Interviewer: The target is the ASPIC/UnbV domain-containing protein from Geodia barretti: MGPVFVWMNGGGENHWVTLVLKGRMGVDGTGSNADAVGARVHLNAGGRTQVQEVRAGSSYLSMDSIALEFGIGTAVMVDEIEVRWPSGRIQVIEDVPADQVVAIEEPGS

The starting minibinder is: QNSGRANFSPVYFENPAVGRMARRAQYLETRAEAERIIREMLREARGMSPRERRQMMTHVRAVRIRIPRRLARAARAAQ

Backbone model:
Amino acid sequence: MGPVFVWMNGGGENHWVTLVLKGRMGVDGTGSNADAVGARVHLNAGGRTQVQEVRAGSSYLSMDSIALEFGIGTAVMVDEIEVRWPSGRIQVIEDVPADQVVAIEEPGS
Amino acid sequence: QNSGRANFSPVYFENPAVGRMARRAQYLETRAEAERIIREMLREARGMSPRERRQMMTHVRAVRIRIPRRLARAARAAQ
């Protein structure tokens, strides 16, 4: 199942969000590695907290952007995303609308 | 200060109009701006397929929740 079909099929009664994390190494040569391998994400939506980690080689498409896919049920918005970057930096993002793919870039120093 | 910058960037939408509206909605600072954007989203949705329209309506509903929440946070932070 490819990312495109998940997004299209998940638009009905079950909402979703897909996150693509970009470490600062790919931006200015500092911080976390560009693909954010090792980042840990806590996502709060619909009264539930889900946790996923960016892992190298976890899919057939490891040479492409690594995306974290979250199903969030009937919620139309993610209330909070906490990214624990491999660099040790913690980033909080709030109020993210559902049914989209979003990029989250590690903040600069 | 520049705390109004978006913390995330929408990357992909089947219908580019949904993407444009989603990005514009990220930078709203007032209730009046939010109401204007919602009206534009609803207008754009009229010409969309049922699936695309549902996606746009998800964003409309999210904006309606997000804006009052952000304004309340900003008011508390200014105390």
């Amino acid at each position: 199942m490819g990312p495109v079909f998940v997004w299209m099929n998940g638009g009905g009664e079950n909402h979703w969000v897909t996150l693509v994390l970009k470490g600062r190494m790919g931006v200015d040569g500092t911080g976390s590695n560009a693909d954010a391998v090792g980042a840990r994400v806590h996502l709060n939506a619909g009264g539930r907290t889900q946790v996923q980690e960016v892992r190298a080689g976890s899919s057939y498409l490891s040479m492409d952007s690594i995306a974290l896919e979250f199903g969030i049920g009937t919620a139309v918005m993610v209330d909070e995303i906490e990214v624990r970057w491999p660099s040790g930096r913690i980033q909080v993002i709030e109020d993210v609308p559902a049914d989209q793919v979003v990029a989250i870039e590690e903040p600069g120093s | 200060q520049n705390s109004g910058r978006a913390n995330f960037s929408p990357v992909y939408f089947e219908n580019p109009a949904v993407g444009r509206m989603a990005r514009r909605a990220q930078y709203l600072e007032t209730r009046a701006e939010a109401e204007r954007i919602i009206r534009e989203m609803l207008r754009e949705a009229r010409g969309m397929s049922p699936r695309e329209r549902r996606q746009m309506m998800t964003h409309v509903r999210a904006v309606r929740i997000r804006i009052p929440r952000r304004l309340a946070r900003a008011a508390r932070a200014a105390q």

Designer: Every structure and binding effect here is computed, not measured.

Interviewer: Does S9A/E14Y/R61Q/I65V in the binder weaken or strengthen binding?

Designer: It greatly weakens predicted binding. Originally, binder S9 pairs backbones with target A103, while R61 and I65, in helix 3, rest against target V76 and M77. The mutant cannot be placed reliably, so the cause is unclear.

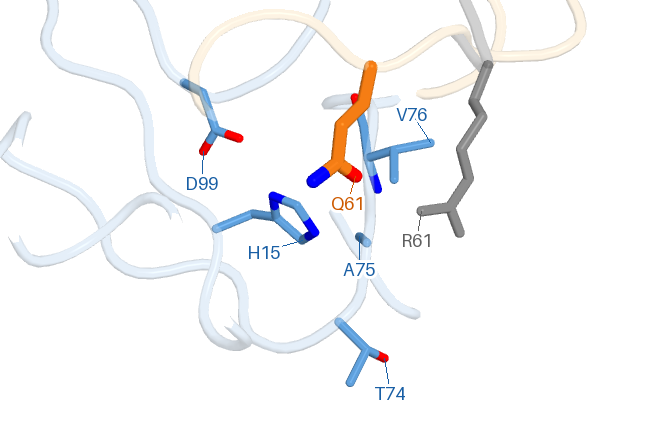
R61Q overlaid on the earlier pose near target V76, with the old side chain gray, the new orange and target residues blue. These views use one predicted model apiece and draw its polar contacts as dashes; the text goes by what most predictions agree on, which may be fewer bonds.

Interviewer: Sum up the effect of F8D/R69P.

Designer: Much reduced predicted binding, with no dependable pose. Binder loop residue F8 covered target I93, V96, P97 and V102, and R69 formed salt bridges with target D79 and D95. Aspartate probably suits that greasy patch poorly, while proline removes the charge and may distort helix 3.

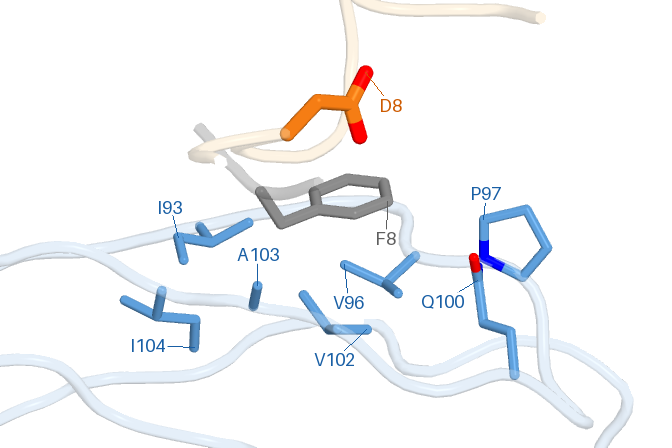
F8D beside target I93, V96, P97 and V102.

Interviewer: How does H59G/R66N alter the interaction?

Designer: The modelled interaction is greatly enhanced, making this the best design so far. In helix 3, glycine gives up most of histidine's contact with target P97 and Q100. Where arginine leaned on target D95, asparagine hydrogen-bonds to it and touches target M77.

The binder also shifts: backbone bonds from its S9 and V11 to target A103 and V101 give way to bonds from its P10 and Y12 to target E105 and A103. Either replacement could favor this realigned strand, and both carry forward.

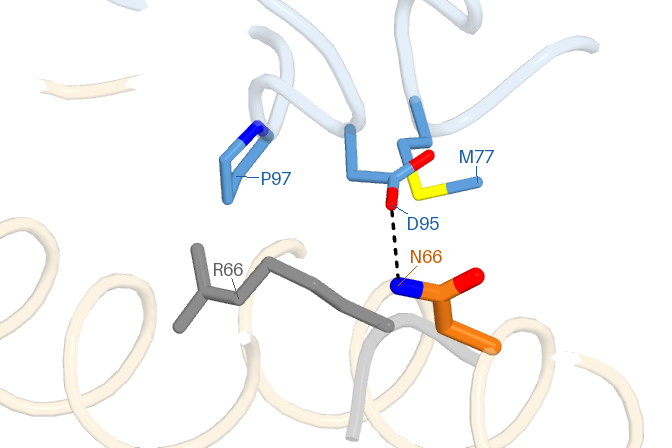
R66N beside target M77 and D95.

Interviewer: Which way does V11I/F13M push binding from there?

Designer: Sharply downward in the prediction, leaving no reliable placement. On the binder's strand, V11 touched target I93, and F13 nestled among target V96, P97, Q100 and V102. Both replacements remain hydrophobic, so shape probably matters.

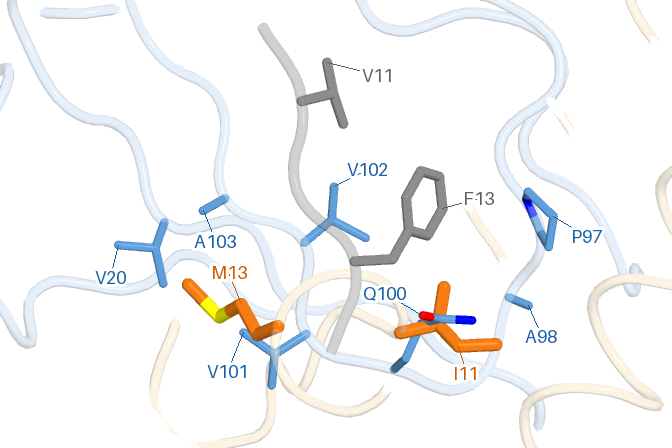
V11I/F13M overlaid on the earlier pose near target P97 and V102.

Interviewer: Does N15W/A62D weaken or strengthen binding?

Designer: It weakens predicted binding severely, and the pose is uncertain. Binder N15 hydrogen-bonded to target Q100, and A62 sat against target M77 and P97. Burying a charge there could be costly, as could a bulky tryptophan in the loop.

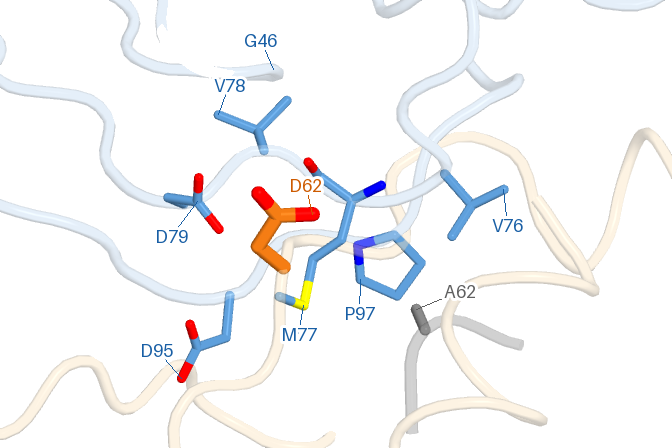
A62D overlaid on the earlier pose near target M77 and P97.

Interviewer: What is the consequence of R51M/I65E/N66S/R70N?

Designer: Reduced predicted binding. Binder S66 still touches target M77, but positions 66 and 70 lose their hydrogen bond and salt bridge to target D95. Closer packing of binder E65 on target V76 apparently cannot compensate, and M51 makes no lasting contact.

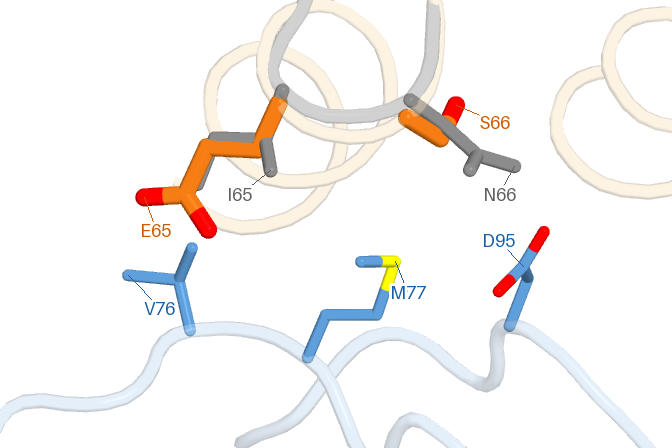
I65E/N66S beside target V76, M77 and D95.

Interviewer: How does S9G/Y12H/N66D/R69H change the interaction?

Designer: It is diminished in the model. Binder H12 keeps the backbone bond to target A103, but D66 puts negative charge beside target D95, and H69 loses the salt bridges to target D79 and D95. A poorer charge match seems likely.

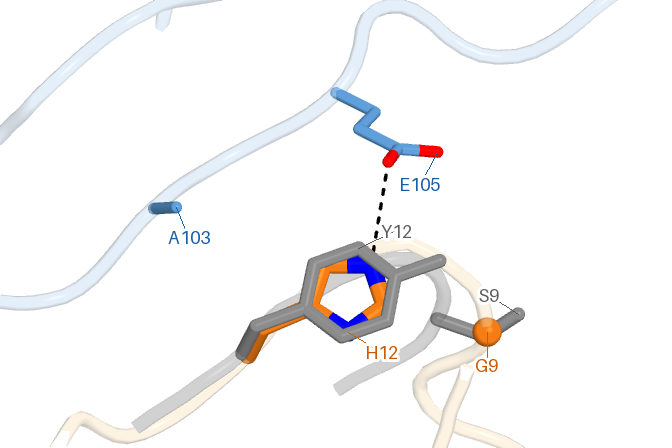
S9G/Y12H with target A103 and E105.

Interviewer: Where does Q26D/G59L send binding?

Designer: Far downward, by prediction, with no trustworthy pose. Binder Q26 and G59 only grazed target E94 and P97, respectively. Aspartate might repel that glutamate, or leucine might fit badly; the effects cannot be separated.

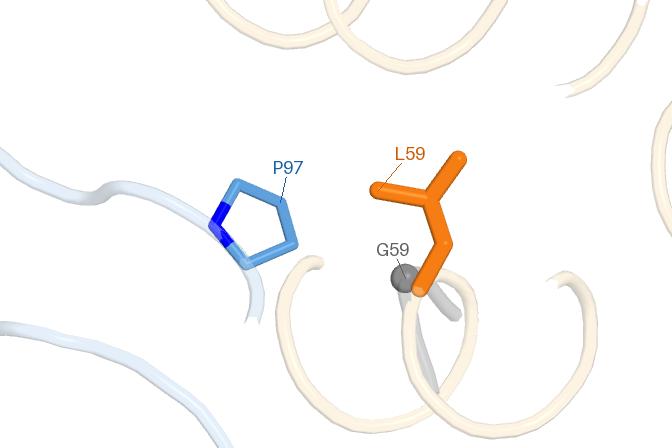
G59L beside target P97.

Interviewer: Is binding weaker or stronger with Y12L/N15G/Q26V/R61F?

Designer: Much weaker, as computed, and the placement is unresolved. Binder Y12 lay against target A103 and E105, while R61 formed a salt bridge with target E13. Phenylalanine cannot supply that charge, and glycine may loosen the loop after the strand.

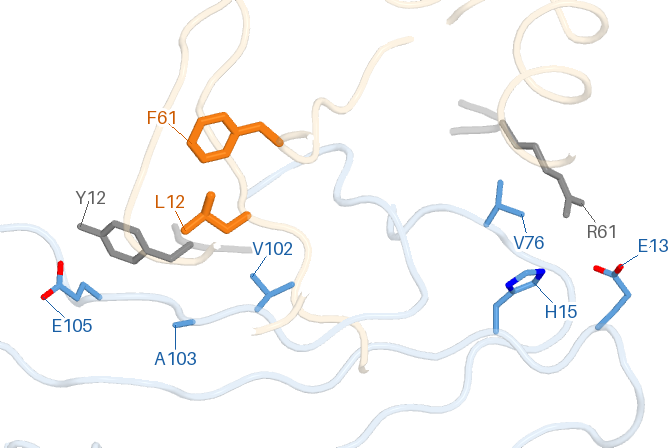
Y12L/R61F overlaid on the earlier pose near target E13, V76 and A103.

Interviewer: Summarise the effect of A6Q/A62R/R69L/R73L.

Designer: Greatly reduced predicted binding, without a credible pose. Arginine may crowd target M77 and P97 where binder A62 fitted, and leucine cannot reproduce binder R69's pairing with the target's aspartates.

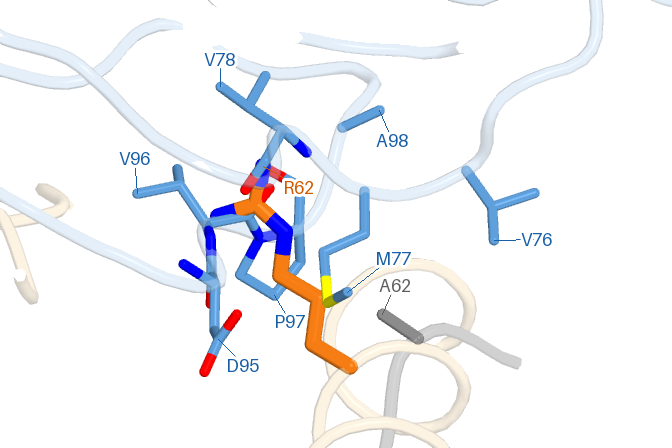
A62R overlaid on the earlier pose near target M77 and P97.

Interviewer: What does A6I/N7L/P10R/E14L do to the interaction?

Designer: It diminishes the predicted interaction. Backbone pairing survives in these loops, but binder R10 approaches the similarly charged target R24, and L14 loses glutamate's additional hydrogen bonds to target Q100 and V101. Either could hurt; binder I6 and L7 find no regular partner.

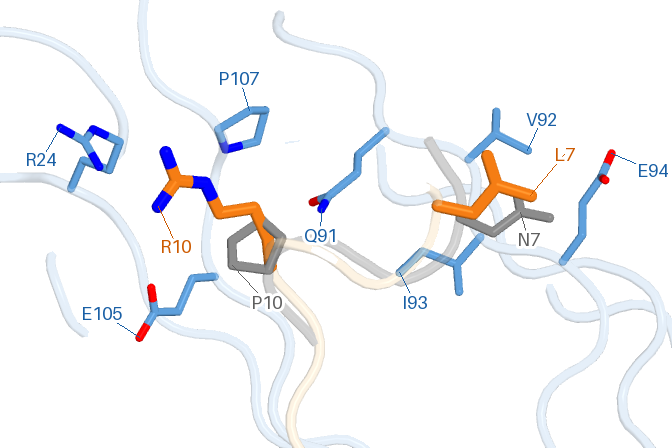
N7L/P10R with target R24, I93 and E105.

Interviewer: In which direction does P10N/L42R/G59F/P68E push binding?

Designer: Upward in the prediction, so all four carry forward in the best design so far. Binder N10 keeps the backbone bond to target E105 and adds contact with target P107. Binder F59 rests on target P97, which glycine only brushed, and aromatic rings often stack well on proline. Binder R42 and E68 make no sustained target contact, but no replacement can be credited alone.

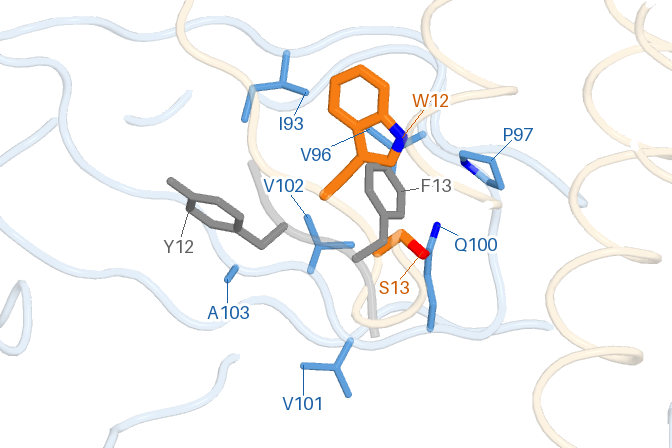
Y12W/F13S beside target P97, V102 and A103.

Interviewer: Before that mutant comes Y12W/F13S/R51Y/R61Q, made on the H59G/R66N design. Does it weaken or strengthen that design's binding?

Designer: It greatly weakens predicted binding, leaving no clear pose. Serine removes binder F13's ring from target P97 and V102, and glutamine cannot keep binder R61's salt bridge to target E13; both plausibly contribute. None of these is kept, so later mutants build on H59G/R66N followed by P10N/L42R/G59F/P68E.

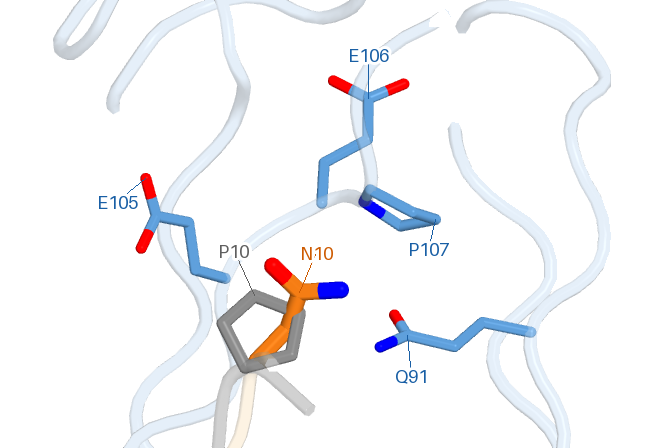
P10N beside target E105 and P107.

Interviewer: Sum up N7A/N10F/Y12G/F13L.

Designer: Much reduced predicted binding, with the placement in doubt. Binder N7 and Y12 hydrogen-bonded to target E94 and E105, and F13 covered target P97 and V102. Glycine may destabilise the strand, and leucine may fill the ring's space poorly.

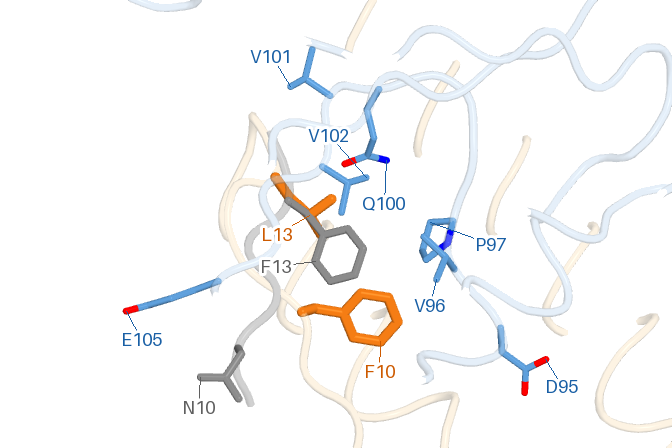
N10F/F13L overlaid on the earlier pose near target P97, V102 and E105.

Interviewer: How does F8P/E14K alter the interaction?

Designer: It is heavily diminished in the model, and no firm pose emerges. Binder F8 touched target I93, while E14 hydrogen-bonded to target Q100 and V101. Proline could reshape its loop, and lysine could disrupt those bonds.

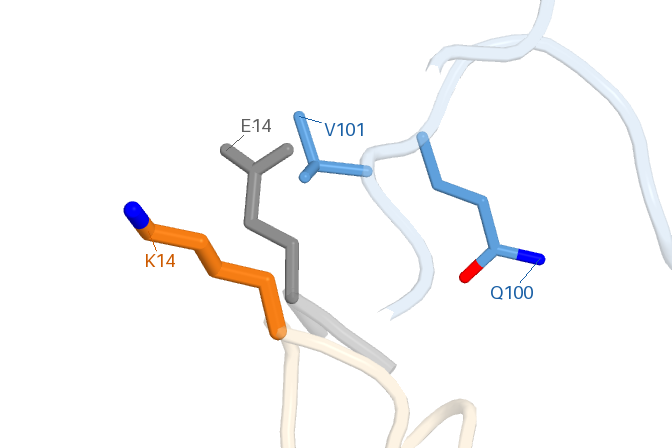
E14K beside target Q100 and V101.

Interviewer: Which way does V11K/Y12V move binding?

Designer: Steeply downward, by prediction, without a convincing placement. Lysine would bring charge to binder V11's hydrophobic contact with target I93, while valine lacks tyrosine's reach and hydroxyl near target E105.

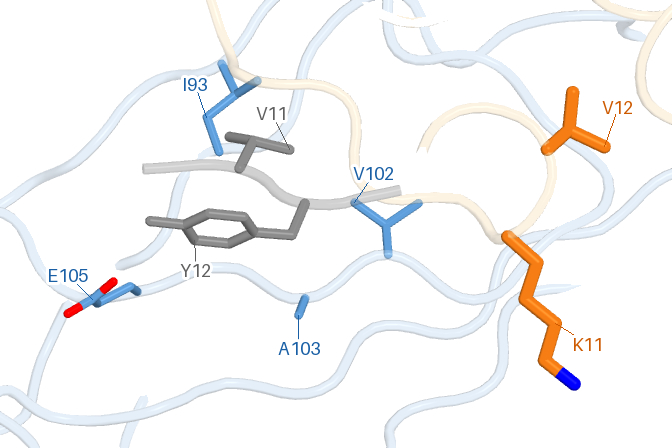
V11K/Y12V overlaid on the earlier pose near target I93 and E105.

Interviewer: Does F8N/A22P/Q55L/N66K weaken or strengthen binding?

Designer: It weakens expected binding greatly, leaving the pose undetermined. Leucine cannot make binder Q55's hydrogen bond to the backbone of target D99, and proline may bend helix 1 where A22 met target P97. Packing on target I93 and M77 could suffer too.

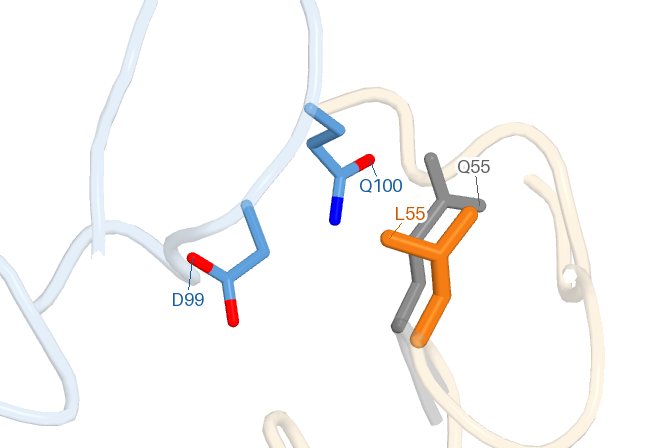
Q55L overlaid on the earlier pose near target D99 and Q100.

Interviewer: What is the consequence of V18A/Q55D?

Designer: Sharply reduced predicted binding. Alanine loses binder V18's contact with target P97, and D55 trades a hydrogen bond to target D99 for likely repulsion. Binder E14 also loses some bonding to target Q100 and V101.

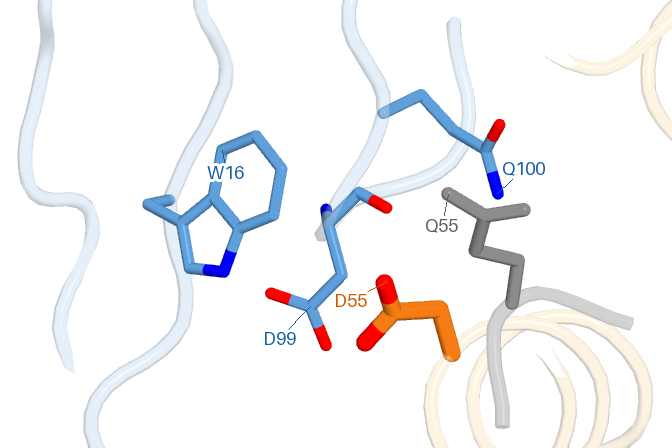
Q55D beside target W16, D99 and Q100.

Interviewer: How does F8Q/F13Y affect the interaction?

Designer: It is diminished, as modelled. Binder Y13 keeps the ring's contacts and adds target V96, while Q8 exchanges packing on target I93 for a hydrogen bond to target E94. That lost packing may matter, as may hydrogen bonds lost by binder N7 and E14.

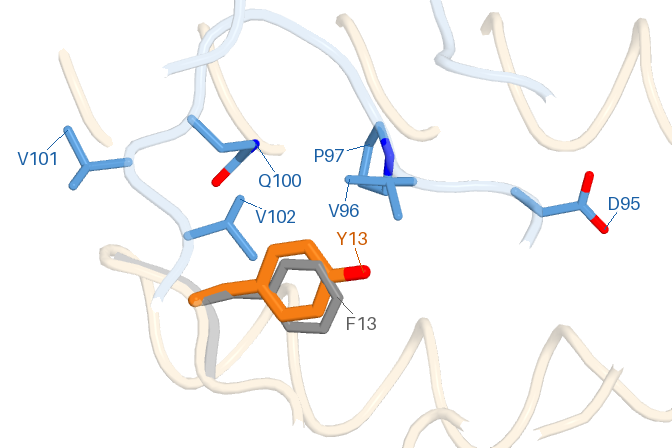
F13Y beside target V96, P97, Q100 and V102.

Interviewer: Which design is best overall?

Designer: The one carrying P10N/L42R/H59F/R66N/P68E, with a confidently modelled interface and far better predicted binding than the start: QNSGRANFSNVYFENPAVGRMARRAQYLETRAEAERIIREMRREARGMSPRERRQMMTFVRAVRINIERRLARAARAAQ

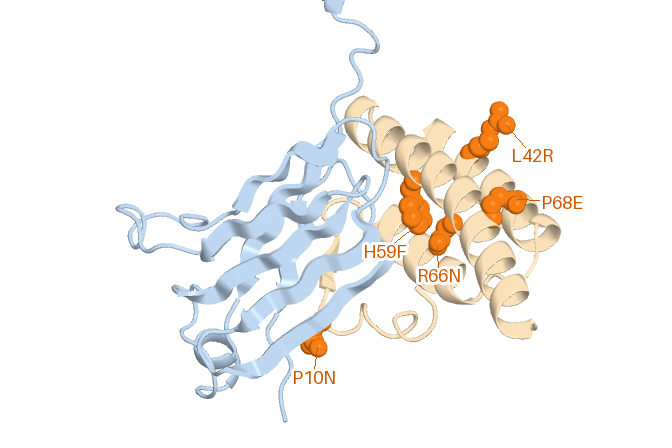
The final complex, with the target pale blue, the binder pale orange and changed side chains as orange spheres.

Interviewer: What does this target want from a binder?

Designer: The predictions favor backbone pairing of binder positions 10, 12 and 14 with target E105, A103 and V101, with asparagine, tyrosine and glutamate there. They favor hydrophobic cover too: binder F8 and V11 on target I93, and binder F13, V18, A22 and F59 around target P97.

Along helix 3, they favor neutral hydrogen-bonding side chains at 55 and 58 for target D99, a small alanine at 62 and asparagine at 66 against target M77, and arginines at 61 and 69 for target E13 and D79.

They disfavor acids at binder 55 and 66, charge at 8, 11 or 62, arginine at 10, and loss of the rings at 8, 12 and 13. Every mutant combines replacements, so each preference remains an inference.